Side-chain replacements in a minibinder for nucleoside diphosphate kinase

The target was nucleoside diphosphate kinase from Methanothermobacter thermautotrophicus.

Target sequence: MEKSFVMLKPDAVKRRLAGRIIARFEDRGLKIVAFKMLQIPEDLAMEHYQEHREKPFFRDLVDYITSAPVIAMVIEGKDCISLIRKMVGATNPAEADLGTIRGDFALETGRNIIHASDSPESAEREIKLFFDESEICSYEMPDREMIYEE

Starting binder sequence: QSPKEEFEEFTENQKEDVLDVFQYYIEGLKEEAEENGSEEAKEKAEILKELAKKLFDNPESYEKFLELIR

This is the structural model for those sequences.
């Protein structure tokens, strides 16, 4: 089963949207296999944003993500990387469809509440950055046959 | 490679990283304007807000952002 990385940004955490967003993934039939709230350490933030290392805003980006706690999670399901990005909606919440997380819970692009991995390669990298293998759980979903047609 | 061309090659998430730092700067300027009554900080925050709104449709906004924070 495919896995993706999702992170609730500081604005989602401060607005107390975590429960509602988590429920969206489980209501869709996706499986949460790792979940934690954390204050991102500086070295982790620098690695997460490594593509911007040479940019003049790199330090401020690191300062941004380390300024408040976030909620990180790993979600498992069939084709979940692309599905989760559809569930998140457009980057500009005013253009995100109703029914998407951003379309239902956000108004402004600078307050767009959630990060989701954009490819299998980025999902693998981000999962490994934020979670030890021991933090990723294996368990059976009792309702699997009601969700998948196997 | 120009900043405009660089931004066009970013993934959606890399573009969103730029928006996150826009918001970080805007919040800092709003706090400065409230604490000091600075009209300059207030005006700069409004410029950044307009650039952020246009960022995904107008890669020139990224060039202007880089010039503003230089």
């Amino acid at each position: 089963m495919e896995k993706s990385f999702v992170m609730l940004k500081p604005d989602a955490v401060k607005r107390r949207l975590a429960g509602r967003i988590i429920a969206r993934f489980e209501d869709r039939g996706l499986k949460i296999v790792a979940f934690k709230m954390l204050q991102i350490p500086e070295d982790l933030a620098m690695e997460h944003y490594q593509e911007h290392r040479e940019k003049p805003f790199f330090r401020d980006l690191v300062d941004y993500i380390t300024s408040a706690p976030v909620i990180a999670m790993v979600i498992e399901g069939k084709d979940c990387i692309s599905l989760i990005r559809k569930m998140v909606g457009a980057t500009n919440p005013a253009e995100a469809d109703l029914g998407t997380i951003r379309g239902d819970f956000a108004l402004e692009t600078g307050r767009n509440i959630i990060h989701a991995s954009d490819s299998p390669e980025s999902a693998e990298r981000e999962i490994k950055l934020f979670f030890d293998e021991s933090e990723i759980c294996s368990y059976e979903m009792p309702d699997r046959e009601m969700i998948y047609e196997e | 490679q120009s900043p405009k061309e660089e931004f066009e090659e970013f993934t959606e998430n890399q573009k969103e990283d730029v928006l996150d730092v826009f918001q970080y700067y805007i919040e800092g300027l709003k706090e400065e304007a409230e604490e000091n009554g600075s009209e300059e900080a207030k005006e700069k925050a409004e410029i950044l807000k307009e650039l952020a709104k246009k960022l995904f449709d107008n890669p020139e906004s990224y060039e202007k952002f880089l010039e503003l924070i230089r």

All structures and binding outcomes described here were predicted by computation, and none was measured.

The first step applied Q14H/V21M/Y62M to the starting binder, which served as the reference for comparison. Binder Gln14 lay against target Glu51 and His52, Val21 against target Phe57, Asp60 and Leu61, and Tyr62 against that same Phe57. Predicted affinity fell sharply, and the variant could not be placed reliably on the target. The longer methionine may have crowded the site that held Val21, although any of the replacements could have contributed.

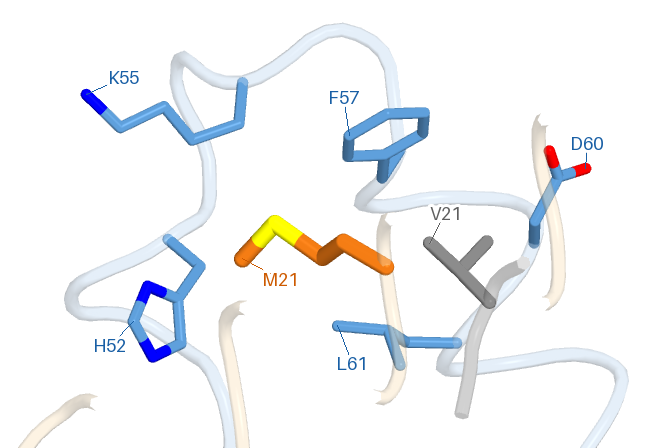
V21M near target Phe57, Asp60 and Leu61, with the old side chain in gray, the new one in orange and target residues in blue. Dashes in these pictures mark polar contacts in a single prediction; the text goes by what most predictions agree on, which may be fewer bonds.

The second step was D17P/L66H/I69M. Asp17, in the binder's second helix, hydrogen-bonded to target His52 and touched Tyr49 and Leu61, while binder Leu66 and Ile69 covered target Pro56 and Phe57. The calculation strongly disfavored the variant and gave no dependable binding arrangement. Proline lacks both a carboxylate and the amide hydrogen that sustains a helix, and histidine is a polar substitute for leucine, so there were several plausible causes.

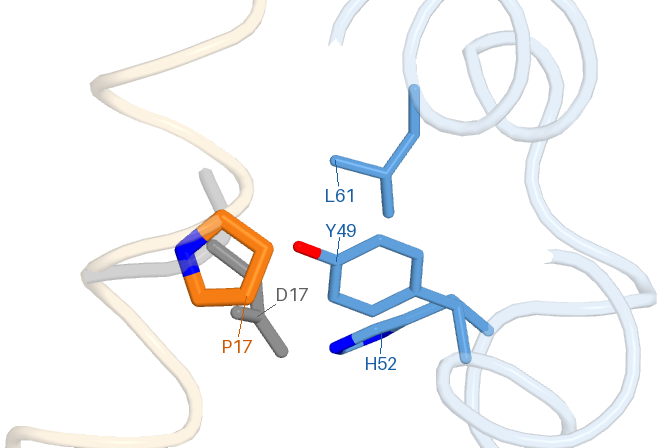
D17P beside target Tyr49, His52 and Leu61.

Next came F10Y/E12D/Y25M. Binder Phe10 rested on target His52 and Lys55, Glu12 formed a salt bridge with target Arg85, and Tyr25 hydrogen-bonded to target Asp60. Predicted affinity rose, and the variant became the reference. Tyr10 retained His52, Asp12 only grazed Arg85 and Thr91, and Met25 met Asp60 without a hydrogen bond. Other contacts also receded, so the modelled interface did not explain the gain. It did suggest that the former salt bridge and hydrogen bond were dispensable.

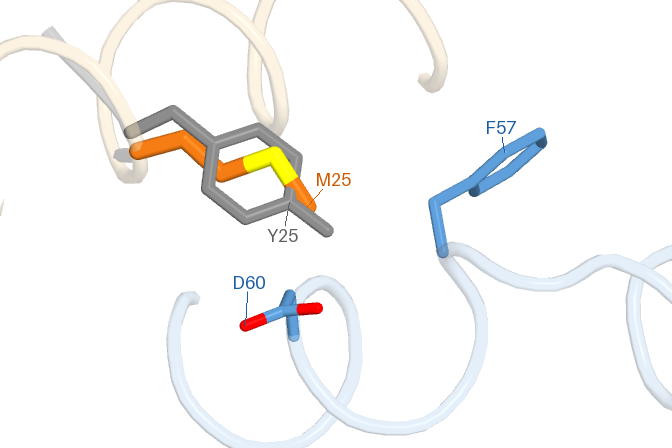
Y25M near target Phe57 and Asp60.

The fourth step, Y10F/Q14E/L19F, concerned binder Tyr10 on target His52, Gln14 in a hydrogen bond with target Glu51, and Leu19 on target Thr109. The predicted effect was positive, and all three replacements were carried forward. Phe10 again reached Lys55 as well as His52, Glu14 touched Glu51 and His52, and Phe19 stayed on Thr109. Better packing may have outweighed the repulsion between Glu14 and Glu51, but the credit could not be divided.

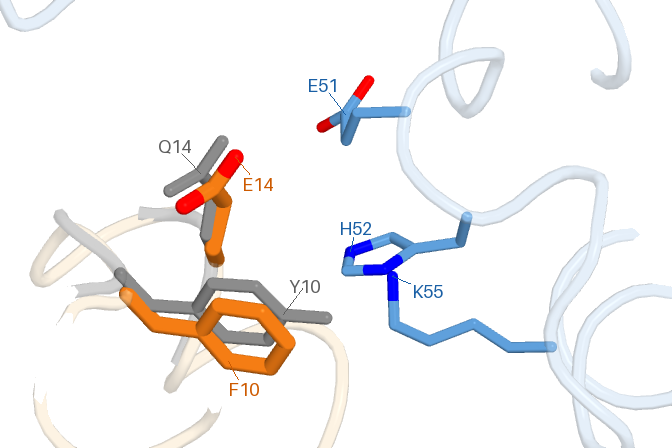
Q14E and Y10F with target Glu51, His52 and Lys55.

In E14V/D20E/F65M, the binder positions were Glu14, beside target Glu51 and His52; Asp20, paired with target Lys9 and touching Tyr64; and Phe65, against target Phe57. Predicted affinity was much lower, and the binder's position became uncertain. Glutamate preserved the charge at position 20, but its extra methylene may have spoiled the fit. Losing the ring at position 65 or the polar group at 14 could equally have mattered.

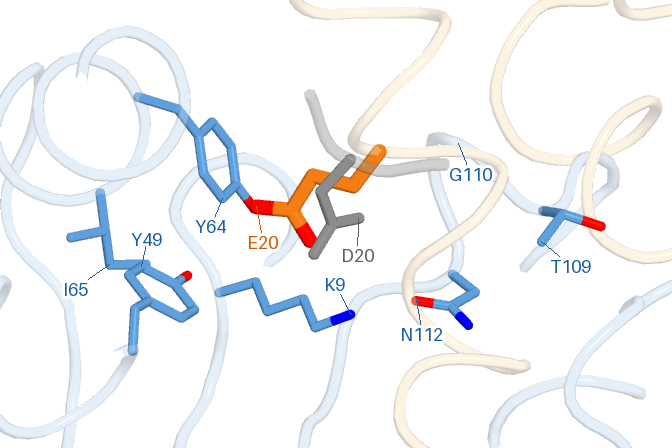
D20E, with the variant superimposed on the reference pose, near target Lys9, Tyr64 and Asn112.

The sixth step introduced D17L/L66I/R70F. Binder Asp17 held its hydrogen bond to target His52, close to the like charge of Glu51. Leu66 contacted target Pro56 and Phe57, and Arg70 merely brushed Pro56. This variant was predicted to bind far more weakly. Leu17 kept Tyr49 and Leu61 but lost His52, and Ile66 lost Phe57, although Phe70 now reached both Pro56 and Phe57. The added hydrophobic contact apparently did not compensate for the losses, among which the His52 hydrogen bond was a likely contributor.

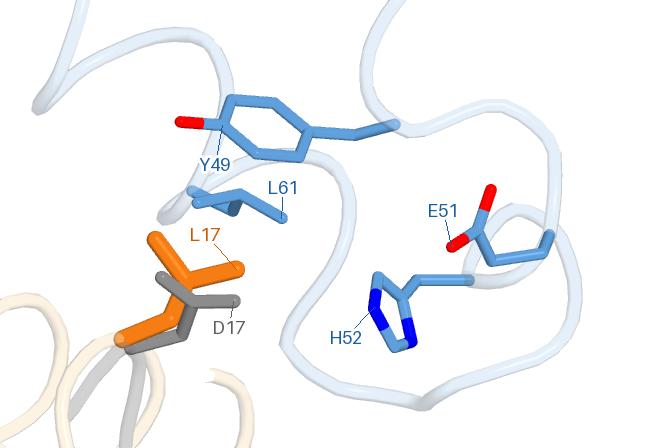
D17L among target Tyr49, Glu51, His52 and Leu61.

E14K/E16D/E27L altered three binder glutamates. Glu14 neighbored target Glu51 and His52, Glu16 hydrogen-bonded to target Thr91 and paired with Arg102, and Glu27 paired with target Arg111. The predicted effect was strongly negative, with no well-defined complex. Lysine might have complemented Glu51, but any such benefit was hidden. A shorter acid at position 16 may have fallen short of its partners, and leucine could form no salt bridge at 27.

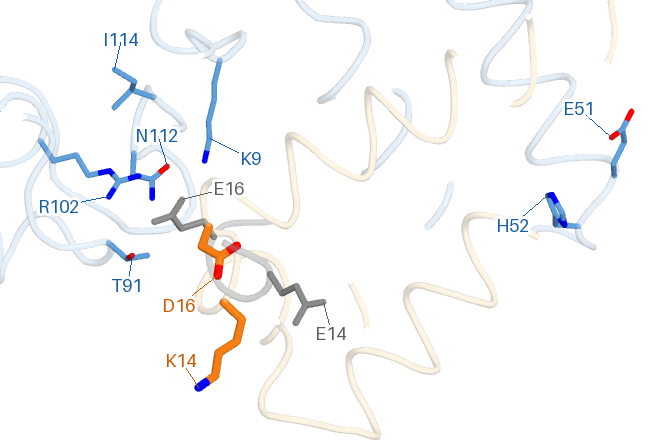
E16D and E14K with target Glu51, His52, Thr91 and Arg102.

The eighth step was E6D/V21I/Y24V. Binder Glu6 formed a salt bridge with target Lys55, Val21 sat against target Phe57, Asp60 and Leu61, and Tyr24 lay across target Asp63 and Tyr64. Predicted affinity dropped steeply. Ile21 kept the valine's partners, whereas Asp6 made no lasting contact and Val24 retained only Tyr64. Reduced reach at positions 6 and 24 was the most evident explanation, and new polar contacts from binder Thr11 and Asp12 did not offset the loss.

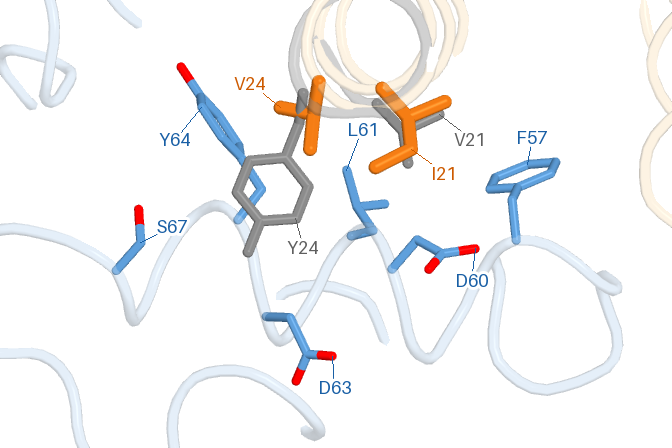
V21I and Y24V near target Phe57, Asp60, Leu61, Asp63 and Tyr64.

D12T/D20M/M25Y followed. Binder Asp12 lightly touched target Arg85 and Thr91, Asp20 engaged target Lys9 and Tyr64, and Met25 rested on target Asp60. The calculation heavily disfavored the combination. Thr12 remained peripheral, and Tyr25 made only glancing contact with Asp60. Met20 lay against Tyr64 and Gly110 but could not pair with Lys9. Together with the D20E result, this suggested that the site suited a short acid, though neither step isolated that position.

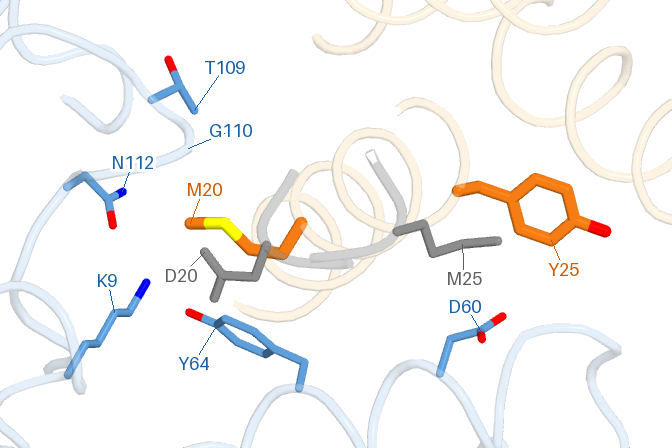
D20M and M25Y with target Lys9, Asp60, Tyr64 and Gly110.

The tenth step, E6I/E27F/I69L, involved the salt bridges from binder Glu6 to target Lys55 and from Glu27 to target Arg111, along with the contact of Ile69 with target Pro56 and Phe57. Predicted affinity was far lower. Leu69 preserved its contacts, but neither Ile6 nor Phe27 found a stable partner. The likely cost lay in exchanging charge pairs for hydrophobic groups that gained nothing in return.

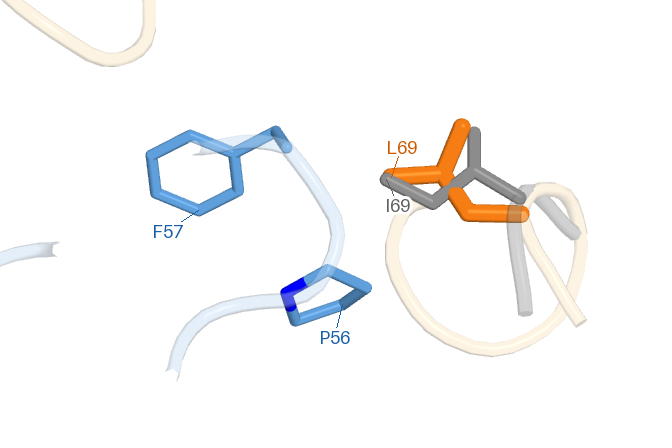
I69L against target Pro56 and Phe57.

In F10L/Q23W/M25L, the outgoing binder residues were Phe10 on target His52 and Lys55, Gln23 on target Gly110 and Arg111, and Met25 on target Asp60. The variant was predicted to bind much more weakly. Leu10 scarcely reached its partners, Trp23 kept only Gly110, and Leu25 still met Asp60. Binder Asp20 also lost packing against target Lys9. A flat ring probably covered His52 better than leucine could, while the bulk of tryptophan brought no new partner.

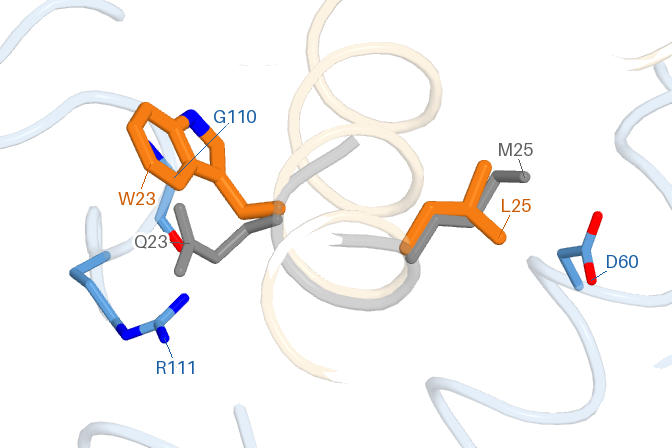
Q23W and M25L near target Asp60, Gly110 and Arg111.

The twelfth step made F19A/Y24W/D57K. Binder Phe19 contacted target Thr109, Tyr24 contacted target Asp63 and Tyr64, and binder Asp57 had no persistent partner. Predicted affinity fell. Trp24 extended to Asp60 and Ser67 and hydrogen-bonded to the Asp60 backbone, Ala19 still touched Thr109, and Lys57 stayed unengaged. The smaller surface of alanine, or lost packing between binder Asp20 and target Lys9, may have outweighed the broader tryptophan contact.

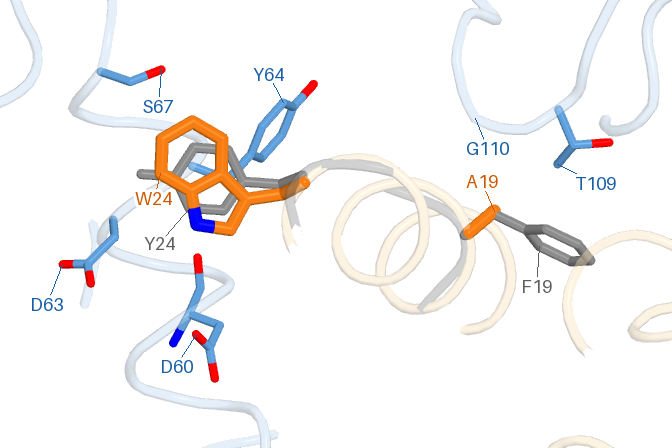
Y24W and F19A with target Asp60, Asp63, Tyr64, Ser67 and Thr109.

Next was N13Q/E16Q/F65E. Binder Asn13 hydrogen-bonded to target Arg85 and the backbone of Ala116 while touching Asp118. Glu16 engaged target Thr91 and Arg102, and Phe65 adjoined target Phe57. The predicted effect was large and negative, and no trustworthy placement emerged. Each replacement carried a plausible penalty: a longer amide where hydrogen-bond geometry mattered, a neutral group in place of a salt bridge, and a charge beside an aromatic ring.

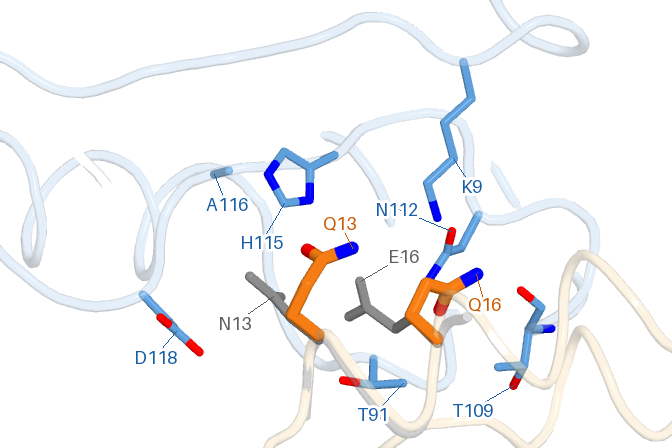
N13Q and E16Q, with the variant superimposed on the reference pose, near target Thr91, His115, Ala116 and Asp118.

The fourteenth step combined Q1M/F10L/E27L. Binder Gln1 had no regular contact with the target, Phe10 lay on target His52 and Lys55, and Glu27 paired with target Arg111. Predicted affinity declined greatly. Met1 remained free, and both leucines only skimmed the former partners. Since position 1 was outside the interface, the result pointed to the ring at position 10, the acid at 27, or both.

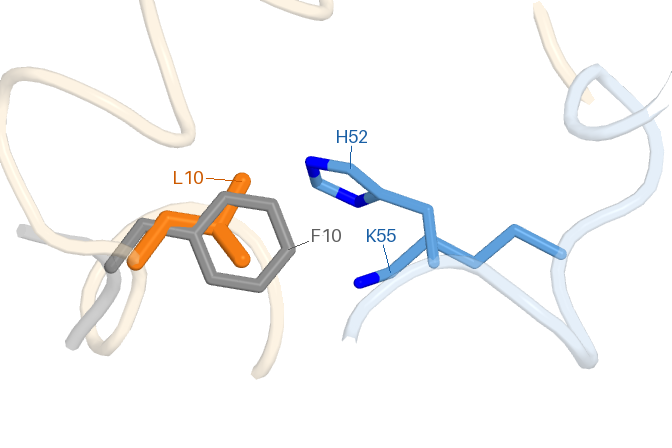
F10L beside target His52 and Lys55.

E14Q/F22M/F56M came next. Binder Glu14 touched target His52 and the similarly charged Glu51, Phe22 had no consistent target partner, and Phe56 contacted target Thr91, Asn92 and Thr109. The variant was predicted to bind more tightly and became the reference. Gln14 hydrogen-bonded to Glu51 and kept His52. Met22 stayed off the target, Met56 only brushed Thr91 and Thr109, and binder Met25 gained target Phe57, while Phe10 lost Lys55. Turning a repulsion into a hydrogen bond plausibly helped, but Glu14 had itself arrived in a favored step, so the methionines may also have contributed.

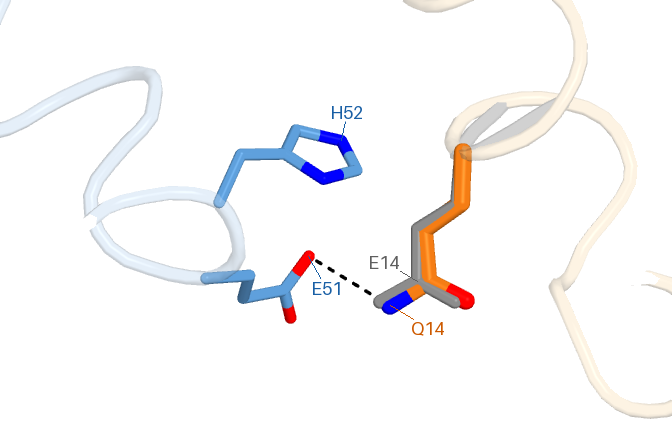
E14Q with target Glu51 and His52.

The sixteenth step was E6M/D17G/V21W. Binder Glu6 paired with target Lys55, Asp17 contacted target Tyr49 and Leu61 and hydrogen-bonded to His52, and Val21 lay against target Phe57, Asp60 and Leu61. Predicted affinity was far lower, and the complex could not be modelled with confidence. Methionine removed a charge pair, glycine removed a side chain and probably loosened the helix, and tryptophan may have been too large for the valine's site.

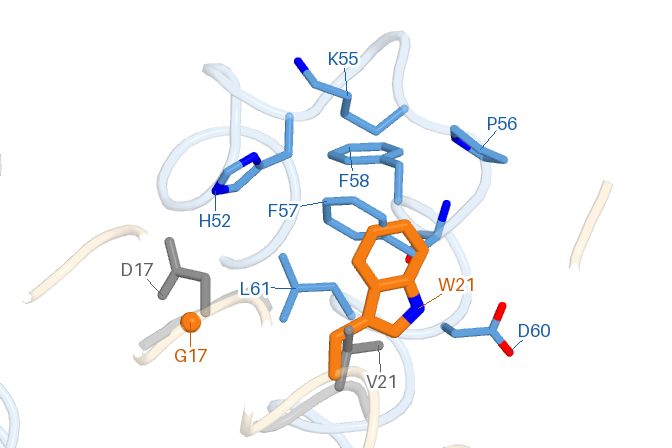
V21W and D17G, with the variant superimposed on the reference pose, near target His52, Phe57, Asp60 and Leu61.

In Q14R/E16Q/Y62F, binder Gln14 had been hydrogen-bonded to target Glu51, Glu16 had engaged target Thr91 and Arg102, and Tyr62 had touched target Phe57. The calculation strongly disfavored the variant, again leaving its placement unresolved. Glu16 had now been changed in three poorly rated variants, consistent with a need for both its length and its charge. Arginine's bulk or the missing tyrosine hydroxyl could also have played a part.

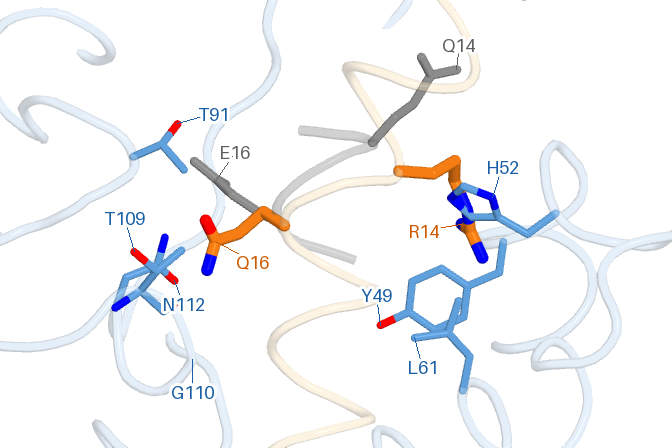
Q14R and E16Q, with the variant superimposed on the reference pose, near target Tyr49, His52, Thr91 and Asn112.

The best design was the reference established by the fifteenth step. It differed from the start by E12D/L19F/F22M/Y25M/F56M, and had a confidently modelled interface and much higher predicted affinity.

Final binder sequence: QSPKEEFEEFTDNQKEDVFDVMQYMIEGLKEEAEENGSEEAKEKAEILKELAKKLMDNPESYEKFLELIR

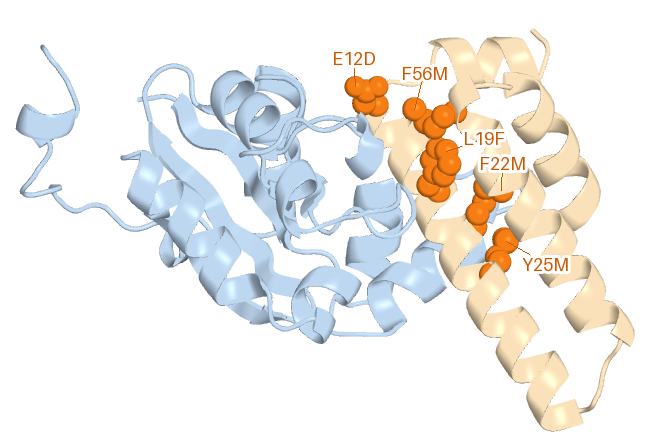
The whole final complex, with the target in pale blue, the binder in pale orange and side chains that differ from the start as orange spheres.

The predictions favored a binder whose second helix carried closely fitted polar groups: Asn13 for target Arg85 and Ala116, Gln14 for Glu51, Glu16 for Thr91 and Arg102, Asp17 for His52, and Asp20 for Lys9. Binder Glu6 and Glu27 added salt bridges to target Lys55 and Arg111. Around target Pro56 and Phe57, the preferred surface was largely hydrophobic, built from binder Val18, a compact Val21, Met25, Tyr62, Phe65, Leu66 and Ile69. Aromatic rings at binder positions 10, 19 and 24 suited target His52, Thr109 and Tyr64, respectively, and binder Gln23 covered target Gly110 and Arg111.

The calculations disfavored variants that neutralized those acids, changed the length of the fitted polar side chains, enlarged Val21, shrank those rings or put proline or glycine into the second helix. Because replacements were always made together, these preferences remained inferences. The favored changes preserved the central polar contacts and adjusted the residues around them.